Student: What surface does the binder cover? The target is an RNA polymerase sigma factor 70 region 4 type 2 domain-containing protein from Planctomycetia.

Target: MTPEMLANLISAHAAPLVLFARQWCALPDDVVQEAFVQLHLQQPPPDDPVAWLYRVVRNRAVSASRSDRRRRDRESRRAVDAGWFQPAPDGDRLDRIAAMDALQELPLPEREIIIAHLWGGLTFAQIGGLVDCSAATAFRRYQTALQQLRTRLGVSCPNSN

Starting nanobody: QVQLVESGGGLVQAGGSLRLSCAASGRTFDLILVGWFRQAQGKEREFVATINLLNGRTYYTNSVKGRFTISRDDATNTVYLQMNSLKPEDTAIYYCAAASNWNGSNRLTPSQVNYWGQGTQVTVSS

Co-folded model of the target and the binder:
């Protein structure tokens, strides 16, 4: 894999992968960084580097979360406002925060499907391989989860007090 | 997958109004950003307006703020562009555009667009 190819993958996918890993572990940047190192070392390179990265990151984030419980309690108090999204106008910051809050209200399996498709751009076939279901099942789960996310974000009634 | 069909273009005098429609069909549940671009003869395609289908936020290019309004009808999967106080410089082919991703910005760029409509001509005479 050429340095240019790796740099393009990092530019396009590091931020969504960090958001994805954060669903399990306290130090998602370390998990994602190591996954890119392992991708660089793969011989031969995987046919689908993006799907490969999501699988590796998922596996390592789950493993890291098991060892993180005690350390995370001490370190998670320093929550970092990382730029998980591509650069955007300052006015969108509140919309990004609202999306993350609404995402946390979903069950974890649904959160990973939302992140993988909405932010990561994975196809439903790739997601099915990631979460061990058919593409059709991944599609239906995404549809349901997106509707729930949209309801939490899009339903704003001034008189709901 | 998704088909976008524009309608409502035509000829109008300066100061007049038109309402463009973009009807989406197919697997429309996946759309996150829907908006409008326009292309005047001899110019590059430029962003006009976006609506975010998750949160209802809208974003407009500066030259149309206060004159154009983007809206949606969930029941019909249709996005509208109400164009008021039209000027000759608004003359262009207007394209509906949609994206199935959201990077946290309500502004749509051509590289993010997954689906384009065929375009509808708007001509504003003096």
């Amino acid at each position: 894999m050429t340095p240019e190819m790796l740099a393009n993958l990092i530019s396009a996918h590091a931020a969504p992968l960090v958001l994805f890993a954060r669903q399990w572990c306290a130090l998602p940047d370390d998990v994602v960084q190591e996954a890119f190192v392992q991708l660089h070392l793969q011989q031969p390179p995987p046919d689908d580097p993006v799907a490969w990265l999501y699988r590796v990151v998922r596996n390592r984030a789950v493993s890291a979360s098991r060892s993180d419980r005690r350390r995370r309690d001490r370190e998670s108090r320093r929550a970092v406002d990382a730029g998980w999204f591509q650069p955007a106008p300052d006015g969108d910051r509140l919309d990004r925060i609202a999306a993350m809050d609404a995402l946390q209200e979903l069950p974890l399996p649904e959160r990973e499907i939302i992140i993988a498709h909405l932010w990561g751009g994975l196809t439903f076939a790739q997601i099915g391989g990631l979460v061990d279901c058919s593409a059709a099942t991944a599609f239906r789960r995404y549809q349901t989860a997106l509707q729930q996310l949209r309801t939490r974000l899009g339903v704003s009634c001034p008189n709901s007090n | 997958q998704v088909q976008l069909v524009e309608s409502g273009g035509g000829l109008v005098q300066a100061g007049g109004s038109l309402r463009l429609s973009c009807a989406a069909s197919g697997r429309t549940f996946d759309l996150i950003l829907v908006g409008w671009f326009r292309q005047a003869q001899g110019k590059e395609r430029e962003f006009v307006a976006t609506i975010n289908l998750l949160n209802g936020r809208t974003y407009y290019t500066n030259s149309v703020k206060g004159r154009f309004t983007i809206s949606r009808d969930d029941a019909t999967n249709t996005v509208y562009l109400q164009m008021n106080s039209l000027k000759p410089e608004d003359t262009a082919i207007y394209y509906c555009a949609a994206a199935s991703n959201w990077n946290g910005s309500n502004r749509l760029t051509p590289s993010q667009v997954n689906y384009w409509g065929q375009g509808t001509q708007v001509t504003v005479s003096s």

Tutor: It covers a largely helical surface, including the target's acidic D92 and D95 and hydrophobic L118, W119, F139, L146 and L153. Numbering is sequential along each chain, without an antibody scheme. All structures and binding effects here are computed rather than measured, and may be mistaken.

Student: What does R57G do in the binder's CDR2?

Tutor: R57 lies against the target's D95 in a salt bridge. Without it, predicted affinity is far lower, and no reliable pose emerges. The starting design seems to depend on that hold on D95.

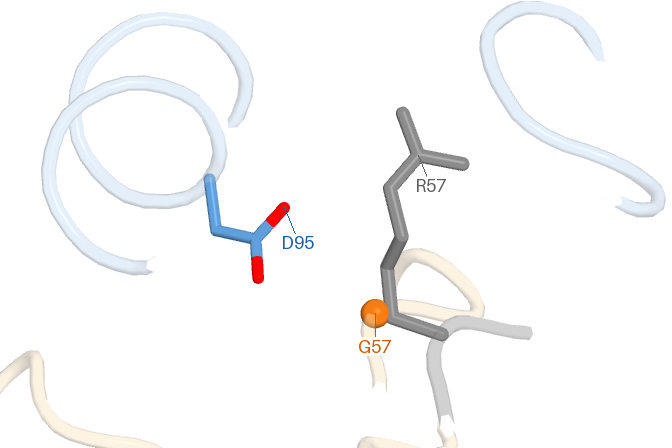
R57G beside target D95, with the old side chain gray, the new orange and target residues blue. Only one of the repeated predictions is pictured each time, with dashes for its possible hydrogen bonds; a bond that most other predictions lack is treated as absent in the text.

Student: And N55T, G56N, S100N and Q112T together?

Tutor: N55 grazes target D95 and S100 grazes L118; the others have no lasting contact. This variant scores above the start and becomes the current lead. T55 packs against D95 and hydrogen-bonds to it, perhaps outweighing lost bonds to target H117, though no single mutation can be credited.

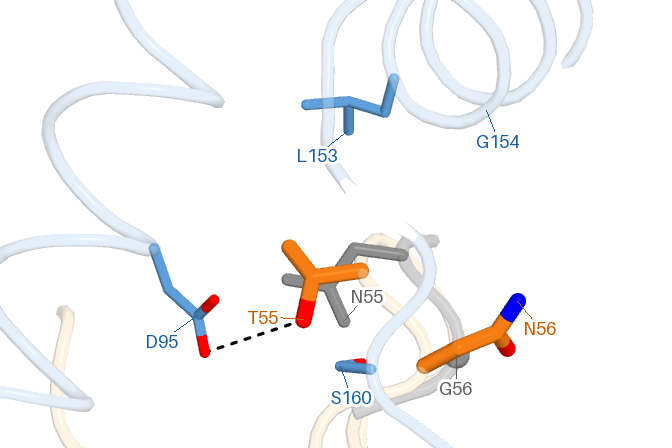
N55T and G56N, with target D95 and L153.

Student: What about adding N52L?

Tutor: N52 only brushes target D95. Computed binding is essentially unchanged, so N52 stays. Leucine rests on D95, but a hydrocarbon probably has little to offer a carboxylate.

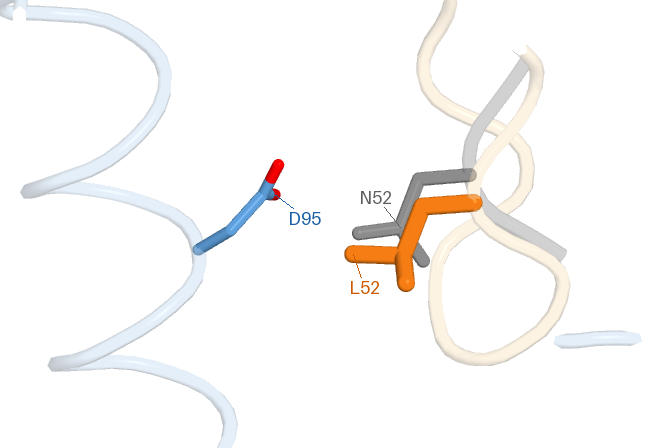
N52L next to target D95.

Student: What if R57G is made in the current lead?

Tutor: Here R57 has its salt bridge and also leans on target L94. Computed binding goes up, and the mutation is kept. G57 hardly reaches D95, but binder L54 gains target L149, and N101 again bonds to the H117 backbone. With T55 holding D95, the arginine may be dispensable and its removal may let the loops settle.

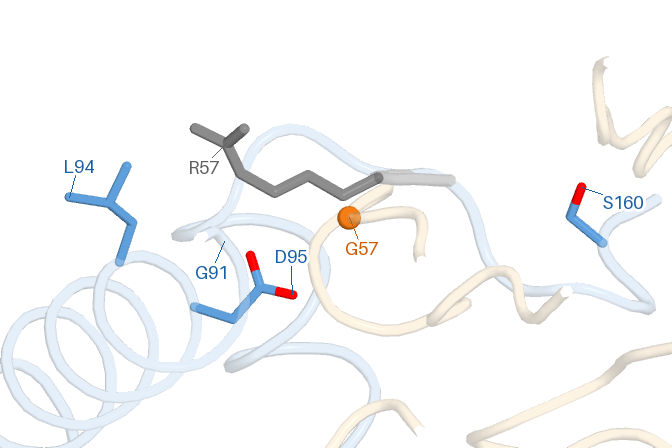
R57G with target G91, L94 and D95.

Student: How do R27H and D30L fare in CDR1?

Tutor: R27 rests on target F139, while D30 skims F139 and Y142. The pair is predicted to stabilize the complex and joins the current lead. H27 keeps F139, L30 nestles against F124, F139 and Y142, and binder F29 gains Y142. That aromatic patch plausibly prefers leucine to a charge that is costly to bury.

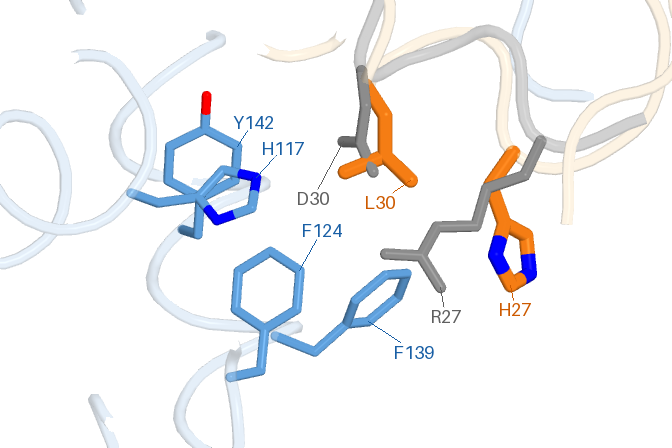
D30L and R27H near target F124, F139 and Y142.

Student: What happens with L30Y, I32H, Y59I and S105A?

Tutor: L30 occupies that patch, I32 sits on target L118 and L146, and Y59 and S105 lightly touch P89 and D92, respectively. The variant scores far below the current lead and has no dependable pose. Larger, more polar groups at 30 and 32 may fit poorly, but their effects are not isolated.

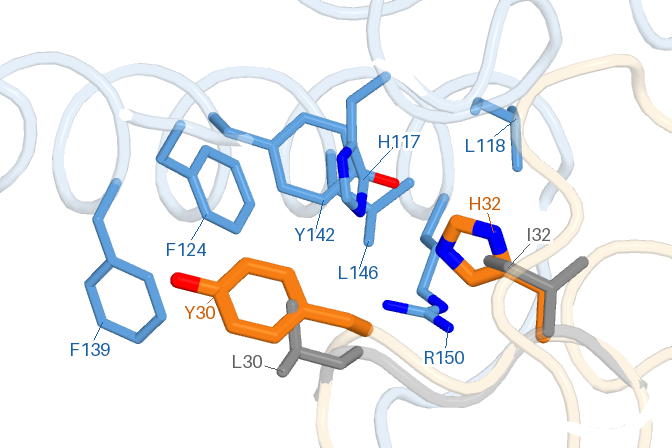
L30Y and I32H laid onto the earlier pose, with target L118, F139, Y142 and L146.

Student: And N101A in CDR3?

Tutor: N101 hydrogen-bonds to the backbone of target H117. The alanine version is expected to be a weaker binder. It merely brushes L118, and the missing amide bond is the likely cost.

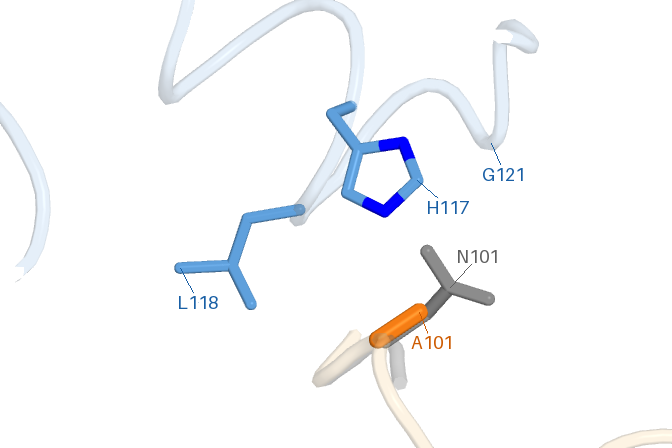
N101A beside target H117 and L118.

Student: What about I32P with T55L?

Tutor: I32 contacts target L118 and L146, and T55 bonds to D95. Computed binding goes down sharply. Proline keeps only L118, while L55 touches D95 and L153 without the hydrogen bond. Either loss could matter, as could proline's constraint on the loop.

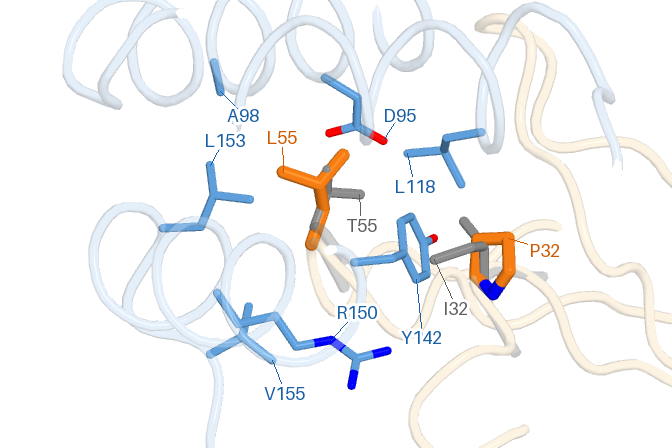
T55L and I32P with target D95, L118 and L153.

Student: How does F29Q compare?

Tutor: The F29 ring lies against target F139, Y142 and Q143, and its backbone bonds to R150. Predicted affinity is lower with glutamine. Only the backbone bond survives, suggesting that the ring's packing contributes.

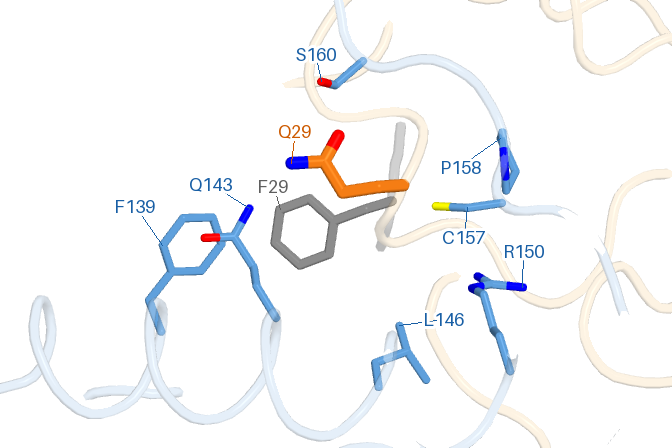
F29Q among target F139, Q143 and R150.

Student: What do L30F, I32L, G57F and G104D do?

Tutor: L30 and I32 cover the target's aromatic patch and nearby leucines, G57 grazes D95, and the G104 backbone bonds to R96. The combination is predicted to destabilize the complex greatly. No trustworthy pose remains to explain why, although added bulk or lost glycine flexibility could be responsible.

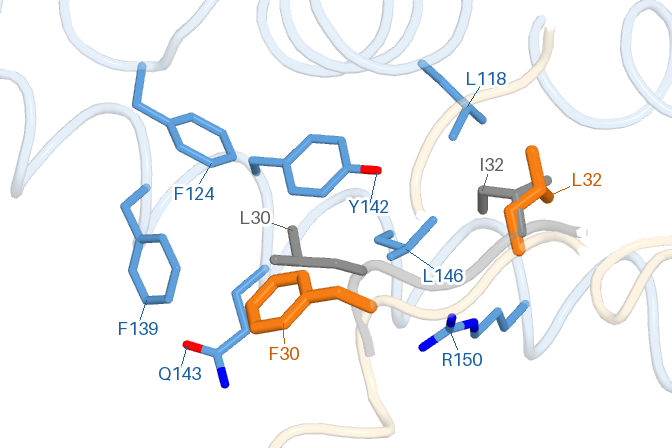
L30F and I32L with target L118, F124, F139 and L146.

Student: And L30D with N100G?

Tutor: L30 packs against target F124, F139 and Y142; N100 just skirts H117, L118 and Y142. This variant scores below the current lead. G100 keeps those faint contacts, but D30 retains only F139, and binder H27 and F29 lose aromatic contacts too. That again suggests a preference for leucine over aspartate at 30.

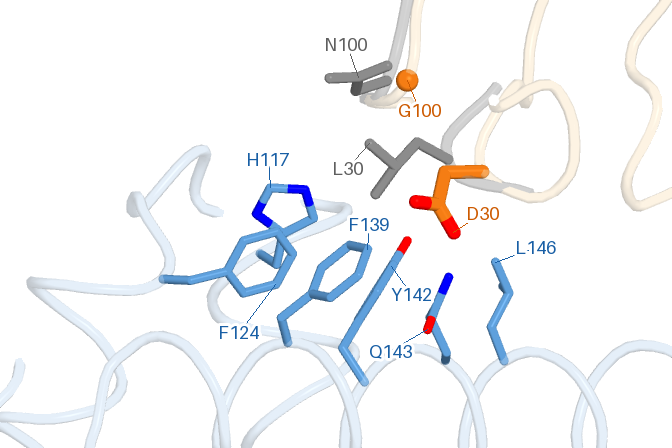
L30D and N100G near target H117, F124, F139 and Y142.

Student: What does N103R change?

Tutor: N103 makes only glancing contact with target W119. Computed binding goes down with arginine. R103 bonds to the backbones of L118 and W119, but binder H27, F29 and D74 each lose some packing. The local gain may come at the expense of fit elsewhere.

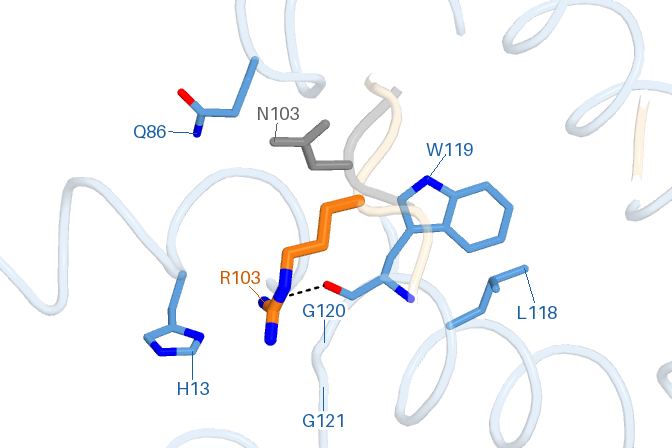
N103R beside target L118 and W119.

Student: How about L53H, Y59P, N100S and G104L?

Tutor: L53 brushes target R150, V155 and P158, Y59 and N100 also touch only lightly, and G104 bonds to R96. Predicted affinity is much lower. The binder adopts a different pose, with H53 bonding to Y142 and R150 and L104 lying on F85 and A99. These contacts don't reveal which mutation is responsible.

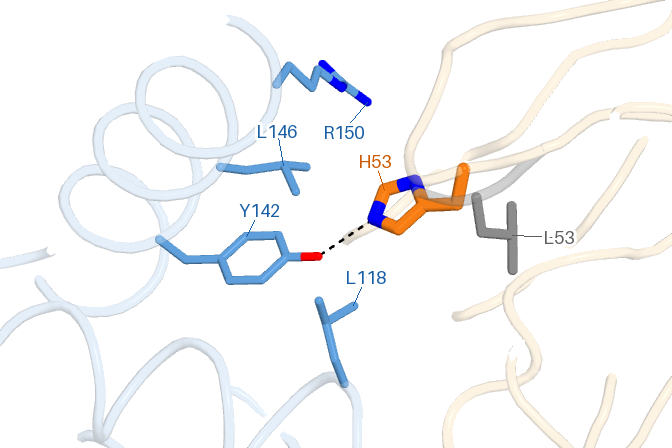
L53H with target Y142, L146 and R150, the old binder laid onto the new pose.

Student: And T28Q with Y59F?

Tutor: T28 bonds to the backbone of target N159, and Y59 grazes P89. The variant scores about level with the current lead, which stays. Q28 has no lasting contact and F59 only skims D90, so the T28 bond appears dispensable.

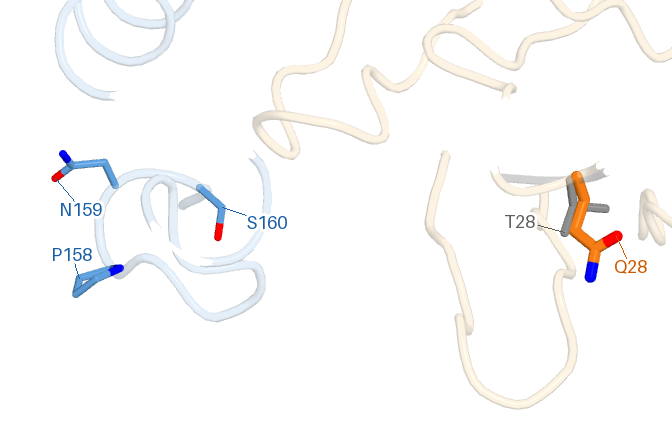
T28Q near target P158, N159 and S160.

Student: What about L54K?

Tutor: L54 sits against target L149 and L153. The lysine variant is expected to be a far weaker binder, with no convincing pose. Pushing a charge against those leucines is probably too costly.

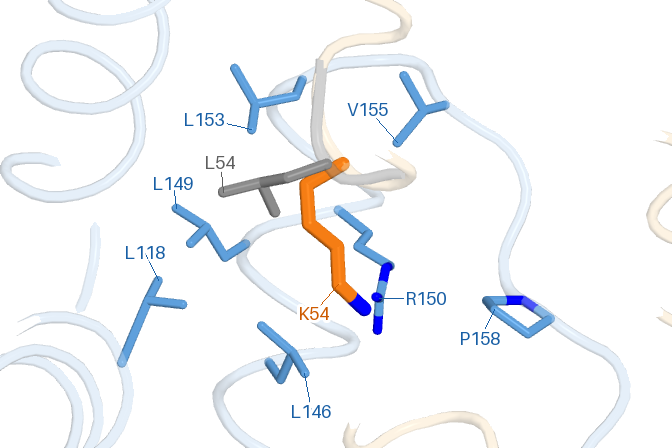
L54K laid onto the earlier pose, with target L149 and L153.

Student: Which design is best overall?

Tutor: The one carrying R27H, D30L, N55T, G56N, R57G, S100N and Q112T. Its predicted affinity is far higher than the start's, and its interface is modelled with confidence.

Final design: QVQLVESGGGLVQAGGSLRLSCAASGHTFLLILVGWFRQAQGKEREFVATINLLTNGTYYTNSVKGRFTISRDDATNTVYLQMNSLKPEDTAIYYCAAANNWNGSNRLTPSTVNYWGQGTQVTVSS

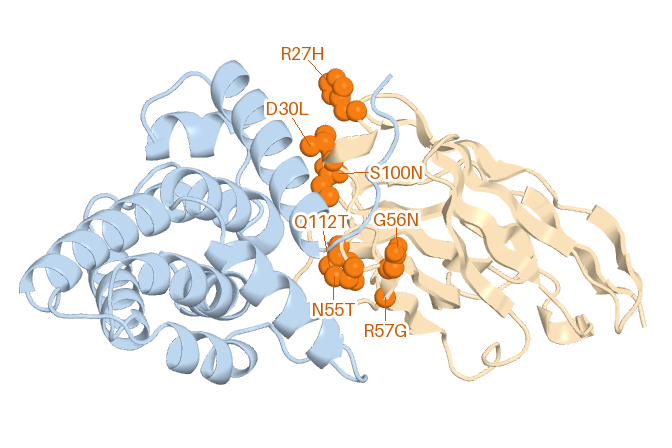
The final complex, with the target pale blue, the binder pale orange and side chains that differ from the start as orange spheres.

Student: So what does this target want from a binder?

Tutor: The predictions favor hydrophobic side chains over its aromatic and leucine patches: a ring at binder position 29, leucine at 30 against F124, F139 and Y142, isoleucine at 32 against L118 and L146, and leucine at 54 against L149 and L153.

Elsewhere they favor neutral hydrogen-bonding groups, with binder T55 reaching D95 and N101 reaching the H117 backbone. In the model, binder W102 also lies across D95, R96, A99 and W119, N106 bonds to D92 and D95, and framework residues around D74 hold the target's tail, though no variant probes these.

The predictions argue against aspartate at 30, lysine at 54, arginine at 103, and removing the ring at 29 or the amide at 101. Aromatics at 30 and replacements for I32 or G104 also look risky, but appear only in combinations. Position 57 depends on its surroundings: glycine is favored only in the background that includes T55.